The target is the hypervirulence associated protein TUDOR domain-containing protein from Cryptococcaceae.

Target sequence: MSAPNKPLQLDPSQIYLQVSHSVSQPPPNPITKTGHQLRYVGQVGELEGEGVWQVIRPDGQVVKRGEEDWTKGEKSVVEEVKKLQGVKGVKVMPEVKQRPKRSEF

Starting minibinder: SGGEEELSVDELENLMKKLNKIEELLEKKGRKYSPEYILEMLQMVGNRLGYIPYDYEEYDSEEEKYIANRNILERLRKIAEEKYRKALAKANQ

Structure prediction before any mutation:
Amino acid sequence: MSAPNKPLQLDPSQIYLQVSHSVSQPPPNPITKTGHQLRYVGQVGELEGEGVWQVIRPDGQVVKRGEEDWTKGEKSVVEEVKKLQGVKGVKVMPEVKQRPKRSEF
Amino acid sequence: SGGEEELSVDELENLMKKLNKIEELLEKKGRKYSPEYILEMLQMVGNRLGYIPYDYEEYDSEEEKYIANRNILERLRKIAEEKYRKALAKANQ
Repeated sequence: MSAPNKPLQLDPSQIYLQVSHSVSQPPPNPITKTGHQLRYVGQVGELEGEGVWQVIRPDGQVVKRGEEDWTKGEKSVVEEVKKLQGVKGVKVMPEVKQRPKRSEF
Repeated sequence: SGGEEELSVDELENLMKKLNKIEELLEKKGRKYSPEYILEMLQMVGNRLGYIPYDYEEYDSEEEKYIANRNILERLRKIAEEKYRKALAKANQ
């Protein structure tokens, strides 16, 4: 469990899902038909029912951004997670980038 | 990106409630919640709405971060309200 009032420490090179669910309890760590596992990381701030899940490859390694197999399998994994009991919505977390400082020219 | 999933009326209502919660946290004593903690929640809501705020700039002061969070919140609320209006119109077809 992350410390109170601190952002989750997410690795920008890795793939995470934000999952909305109808209960405070996160669902068990599911395994998809493609063999991907989801590992609960934590709740987003004070937003009850809004969690972050790390995506794990079938071989047990974390999924990294830009992997071709993930790009091809992403939609299938997301759709399967949406069907889990208690899940109300799923969205892949994008890579958050530092804002370009064009005004400093 | 374009082609974002279309959000239902119920989903948009939930997101607007979350924005109200974030606003409440922001308006409580700002030092109780770090700017980064608030930004994370804003980014999550933004991802669902199809607008992801960038992280703070390296040189942002704490005051600049607070102002940025308020500006982001206002932008997300406008986006959510516009999508809500469209979703209601579509649901009535």

All structures and binding outcomes here come from computed models of the interface, not from measurements.

## Trial 1: E58D

What does shortening an acidic loop residue with E58D do? Predicted binding stays about the same. The binder's E58 only grazes target Q98, and D58 has no lasting contact, so there seems little to lose. The starting design stays.

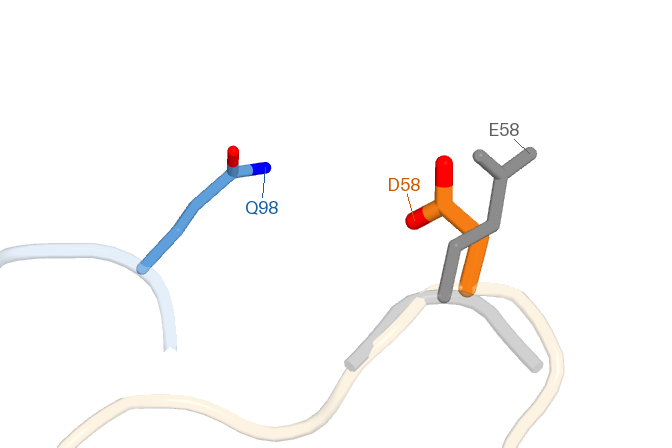
E58D near target Q98, with the old side chain in gray, the new one in orange and target residues in blue. The close-ups each come from a single predicted structure, whose polar contacts are dashed; the description keeps to bonds found in a majority of the models.

## Trial 2: R48M

How does R48M, in the binder's second helix, fare? Computed binding hardly moves. Arginine rests against target Q18 and hydrogen-bonds to S20, while methionine gives up that bond and lies against Q18 and K91. The new packing may offset the lost bond. The mutation is not kept.

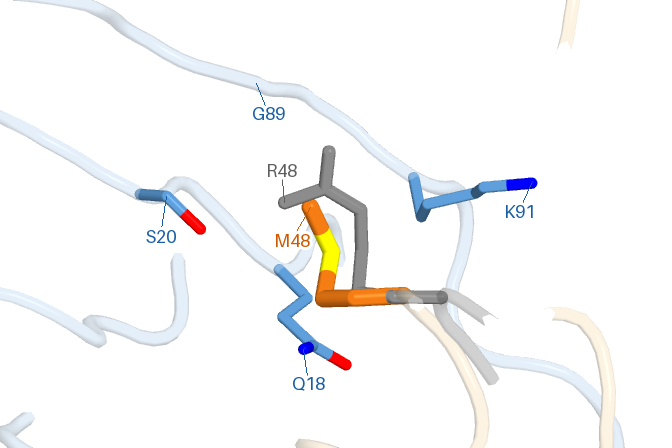
R48M with target Q18, S20, G89 and K91.

## Trial 3: M44F and N47F

What happens when M44F and N47F put aromatic rings on the second helix? The calculation has no real preference. Binder F44 keeps methionine's contacts with target Q18 and V44 and adds V52 and M93. Binder F47 settles against target M93, P94 and V96, but loses asparagine's hydrogen bonds to Q18 and the V92 backbone. Nonpolar gains may balance polar losses, and neither mutation is carried forward.

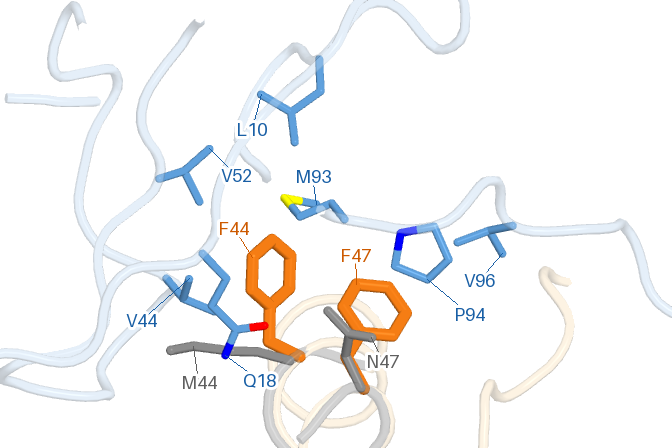
M44F and N47F with target L10, Q18, V44, V52, M93, P94 and V96.

## Trial 4: M41L and E58D

What comes of pairing M41L with E58D? Predicted binding is weaker, and both are dropped. E58D made little difference alone, which points to M41L. From the second helix, methionine lies along the target loop from V44 to L47, whereas leucine touches V44 and L47 but misses G45 and E46. A long, flexible side chain probably follows this loop better than a branched one.

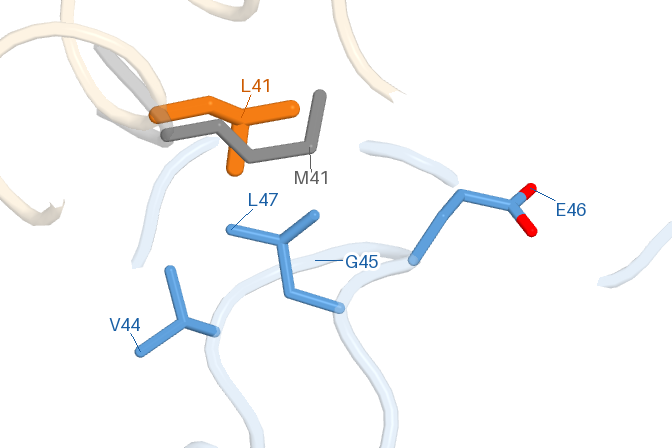
M41L beside target V44, G45, E46 and L47.

## Trial 5: E4Y

Does E4Y, near the binder's N-terminus, make a difference? Computed binding is essentially unchanged. Glutamate brushes target K91, and tyrosine is just as loosely associated with K82 and K91. The neighboring binder E5 loses its salt bridge to target K82 at no apparent net cost. The starting design remains the best so far.

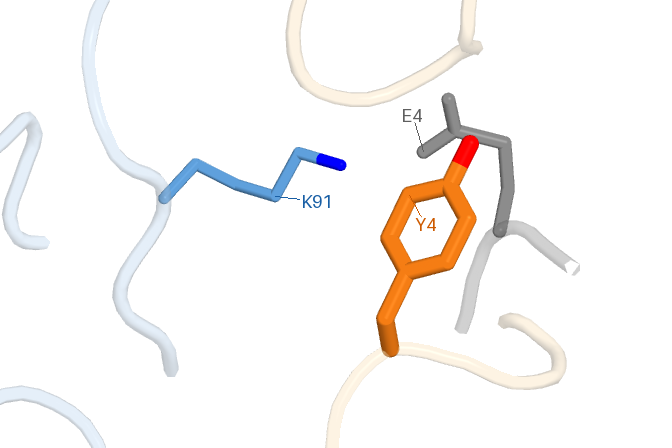
E4Y near target K91, with the old binder overlaid on the new pose.

## Trial 6: E40Q and D55G

What if E40Q and D55G each remove a negative charge? Predicted binding is stronger, and both mutations enter the best design so far.

In the second helix, Q40 does what glutamate did, packing against target P7, L8 and V44 and hydrogen-bonding to the L8 backbone. A neutral amide may be easier to bury among these nonpolar residues. In the binder's loop, D55 only skimmed the target, while G55 forms backbone-to-backbone hydrogen bonds with K97 and R99, perhaps helped by glycine's flexibility. The K97 bond also appeared in trials 1, 2 and 5 without a gain, and neither mutation can be credited separately.

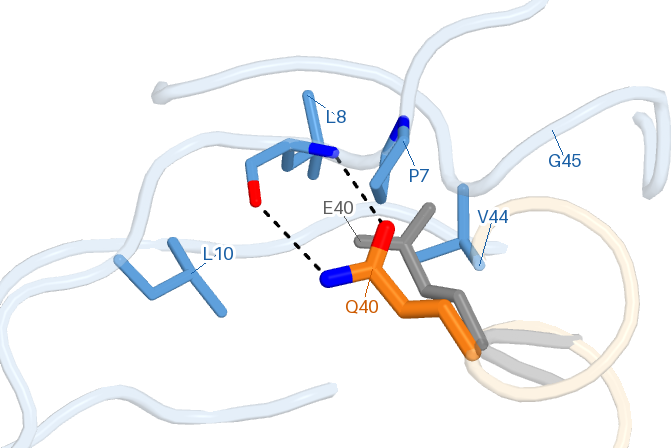
E40Q with target P7, L8, L10, V44 and G45.

## Trial 7: M44K

How does a positive charge fare in the second helix, with M44K? Computed binding goes down, so methionine stays. Lysine keeps the backbone hydrogen bond to target Q18 and still touches Q18 and V44, but trades E50 and V52 for M93. Nearby, binder N47 loses its bond to the target's V92 backbone. Burying a charge in this partly nonpolar patch is the likely cost.

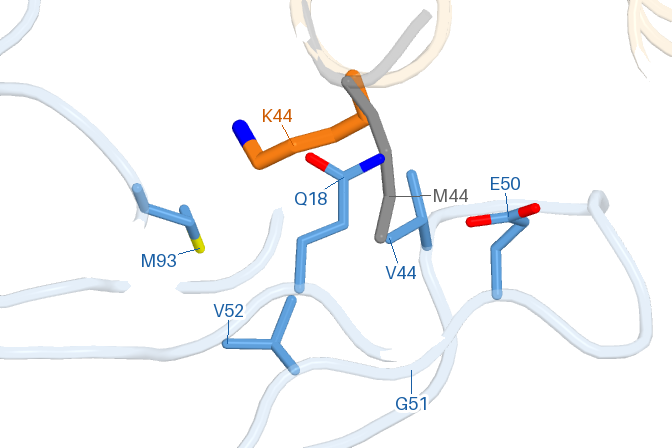
M44K with target Q18, V44, E50, G51, V52 and M93.

## Trial 8: E57Y

What does E57Y do in the binder's loop? Predicted binding holds level. Glutamate touches target R99, and tyrosine extends the contact to P100 and R102. However, binder G55 loses its backbone bond to R99, which may cancel any benefit. E57 is retained.

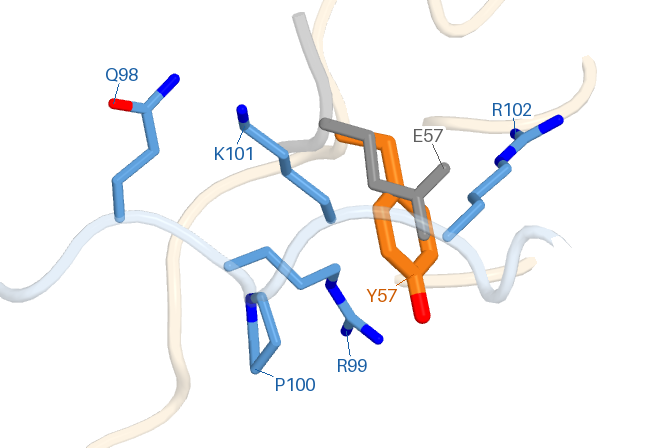
E57Y beside target Q98, R99, P100, K101 and R102.

## Trial 9: Y33H

Does ring type matter just before the second helix, where Y33H falls? The calculation rates both about equally. Tyrosine leans on target N5 and hydrogen-bonds to E46, while the smaller histidine hydrogen-bonds to N5 instead. One polar contact seems to substitute for another, and tyrosine stays.

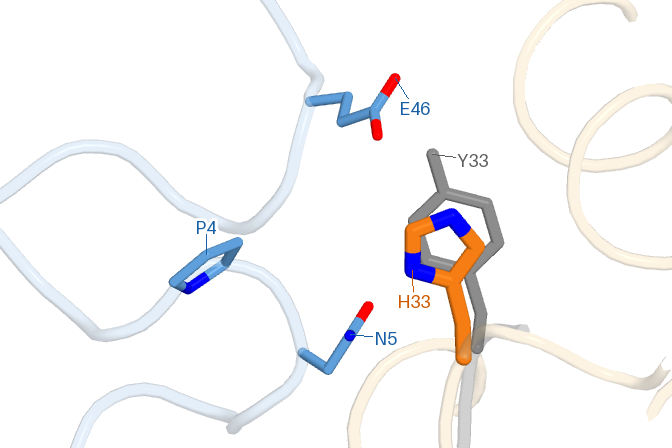
Y33H with target P4, N5 and E46.

## Trial 10: K32P

What about stiffening the same loop with K32P? Computed binding shows no real change. Lysine scarcely reaches target N5. With proline, the binder's backbone hydrogen-bonds to N5, but a bond at this edge of the interface appears to add little. The mutation is set aside.

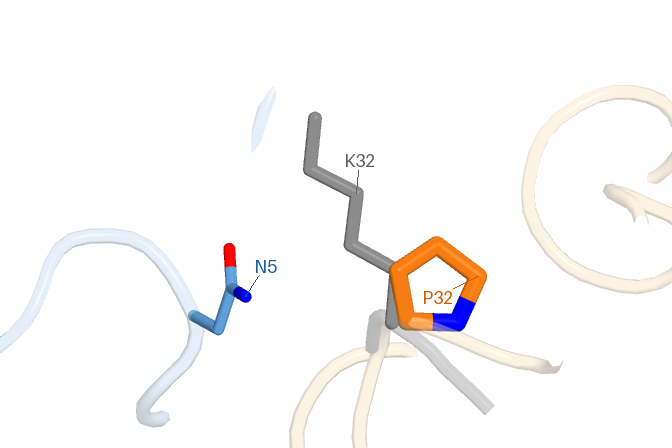
K32P near target N5.

## Trial 11: K18W and Y54R

How do K18W, in the first helix, and Y54R, in the loop after the second, fare together? Predicted binding is about as before. Tryptophan keeps lysine's packing against target L47 and E50 but cannot form its salt bridge to E50. Tyrosine lies along target K97 through P100, while arginine touches only R99 and P100. The contacts do not explain why these losses cost so little. Neither mutation is kept.

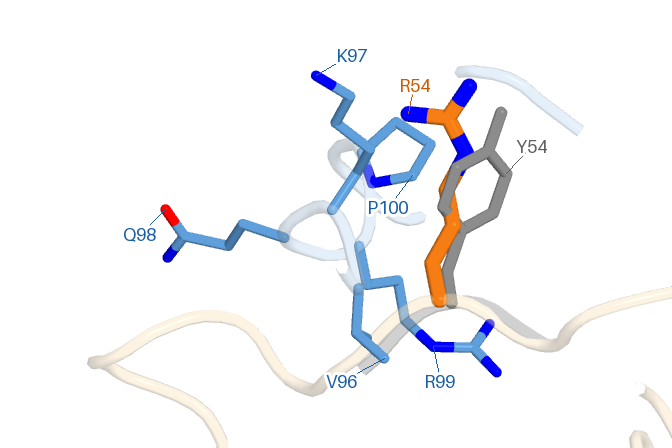
Y54R with target V96, K97, Q98, R99 and P100.

## Trial 12: Y33L

What happens when Y33L removes the ring altogether? Computed binding is again steady. Leucine preserves tyrosine's contact with target N5 but cannot hydrogen-bond to E46. Together with the histidine result, this suggests the bond is dispensable. The best design so far still has Y33.

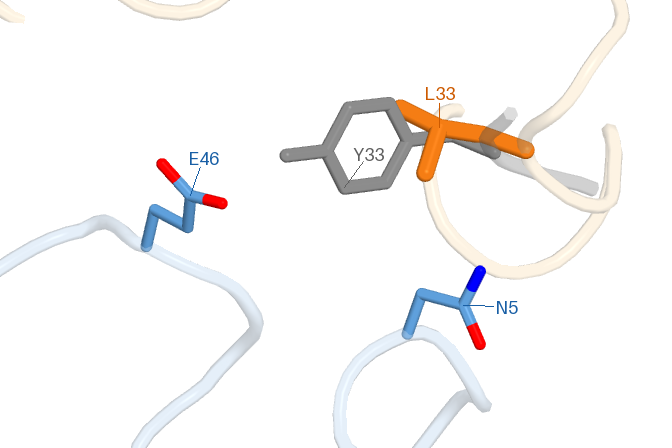
Y33L with target N5 and E46.

## Trial 13: Q43L

What is the effect of Q43L in the second helix? The mutation is favored by the calculation and joins the best design so far. Both glutamine and leucine pack against target V96, so the partner is the same. The gain plausibly comes from better-matched chemistry, with a hydrocarbon side chain replacing a polar amide next to valine.

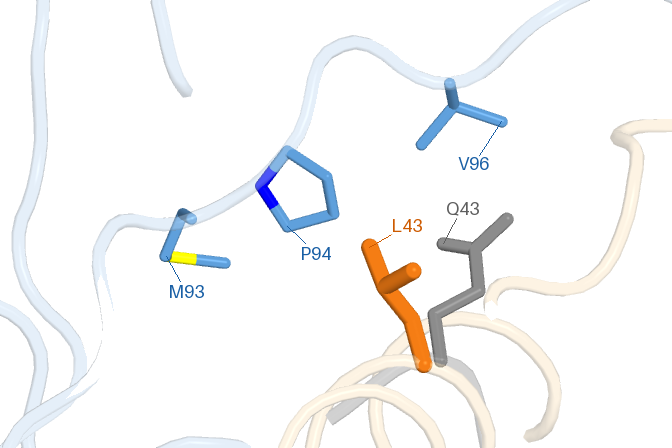
Q43L with target M93, P94 and V96.

## Trial 14: Q40M and M44F

Where do Q40M and M44F take the design? Predicted binding is weaker, and both are discarded. Binder M40 touches only target L8, giving up glutamine's hydrogen bond to that backbone and its packing against P7 and V44. Binder F44 keeps most of methionine's contacts but loses target E50, and binder K21 loses a salt bridge to target E46. Since M44F was tolerated alongside N47F, Q40M is the likelier cause, though it is not tested alone.

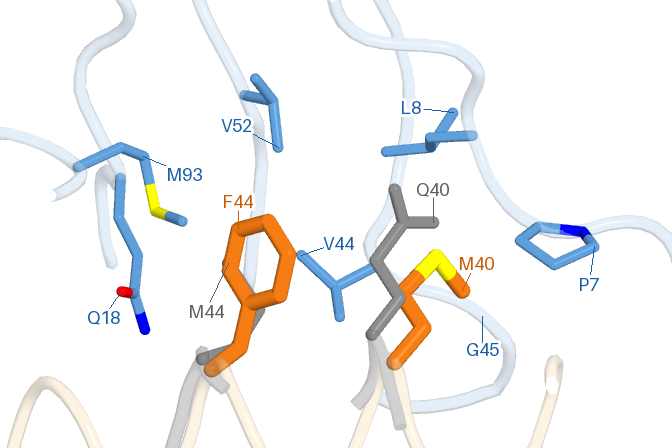
Q40M and M44F with target P7, L8, Q18, V44, G45, V52 and M93.

## Trial 15: M44V

What does a smaller side chain, M44V, do here? Computed binding goes up, making this the best design so far. Valine keeps the backbone hydrogen bond to target Q18 and the packing against target Q18 and V44, but no longer reaches E50, V52 or M93. Elsewhere, binder Y37 gains contact with target E46, while binder Q40 loses target V44. These contacts do not readily explain the gain. A compact, nonpolar residue may simply seat the helix better than methionine, phenylalanine or lysine.

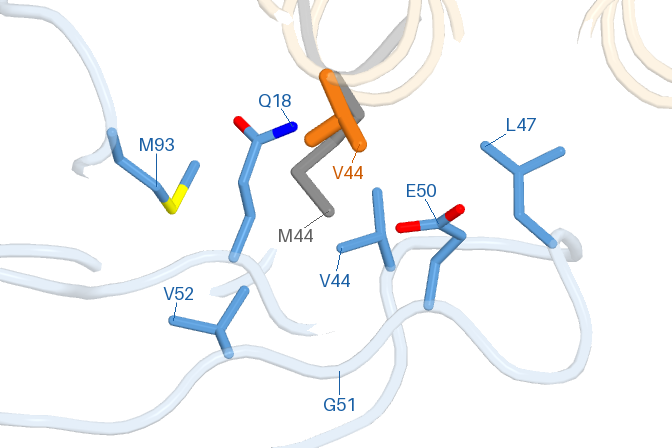
M44V with target Q18, V44, L47, E50, G51, V52 and M93.

## Trial 16: E82R

Does reversing a charge in the third helix with E82R matter? Predicted binding is much the same. Neither side chain makes steady contact with the target, which probably explains the indifference. E82 stays.

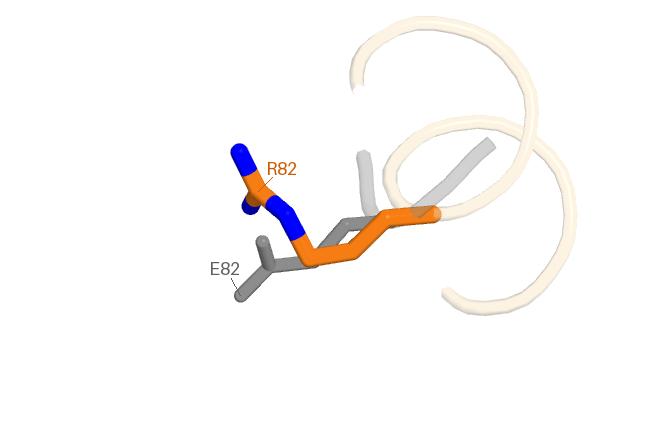
E82R, with no target residue close enough to be drawn.

## What the predictions favor

The best design overall comes from trial 15 and carries E40Q, Q43L, M44V and D55G. Its predicted binding is far stronger than the starting design's, and its modelled interface is confident.

Final sequence: SGGEEELSVDELENLMKKLNKIEELLEKKGRKYSPEYILQMLLVVGNRLGYIPYGYEEYDSEEEKYIANRNILERLRKIAEEKYRKALAKANQ

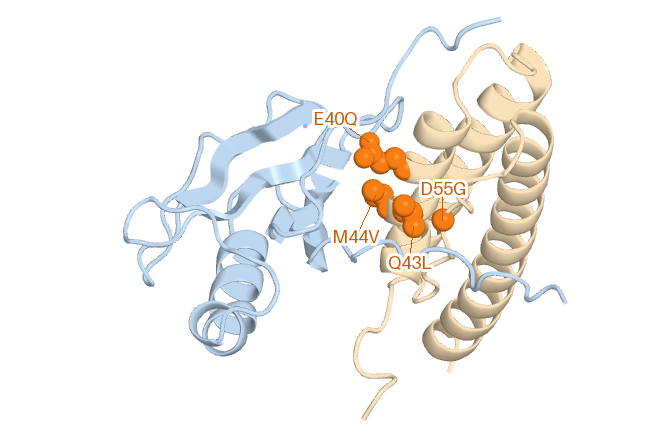
The final complex, with the target in pale blue, the binder in pale orange and side chains that differ from the start as orange spheres.

The binder's second helix carries most of the interface. There the predictions favor flexible methionine at 41 along target V44 to L47, hydrophobic leucine at 43 against target V96, and compact valine at 44 against target Q18 and V44. At 40, they favor keeping a side chain that can hydrogen-bond to the target's L8 backbone.

Around this core, binder Y37 lies against target N5 to P7, G45 and E46. Binder N47 hydrogen-bonds to target Q18 and the V92 backbone, and binder R48 to S20 and the G89 backbone, although nonpolar replacements at both positions were tolerated. The first helix covers target E46, L47 and E50. The loop after the second helix follows target K97 to P100, where glycine at 55, favored together with Q40, pairs its backbone with K97.

The calculations argue against lysine at 44 and, less directly, leucine at 41 and methionine at 40. The changes tried at binder positions 4, 32, 33, 57, 58 and 82 do little. For this target, the predictions favor well-fitted side chains in the central helix over added bulk or extra contacts at the edges.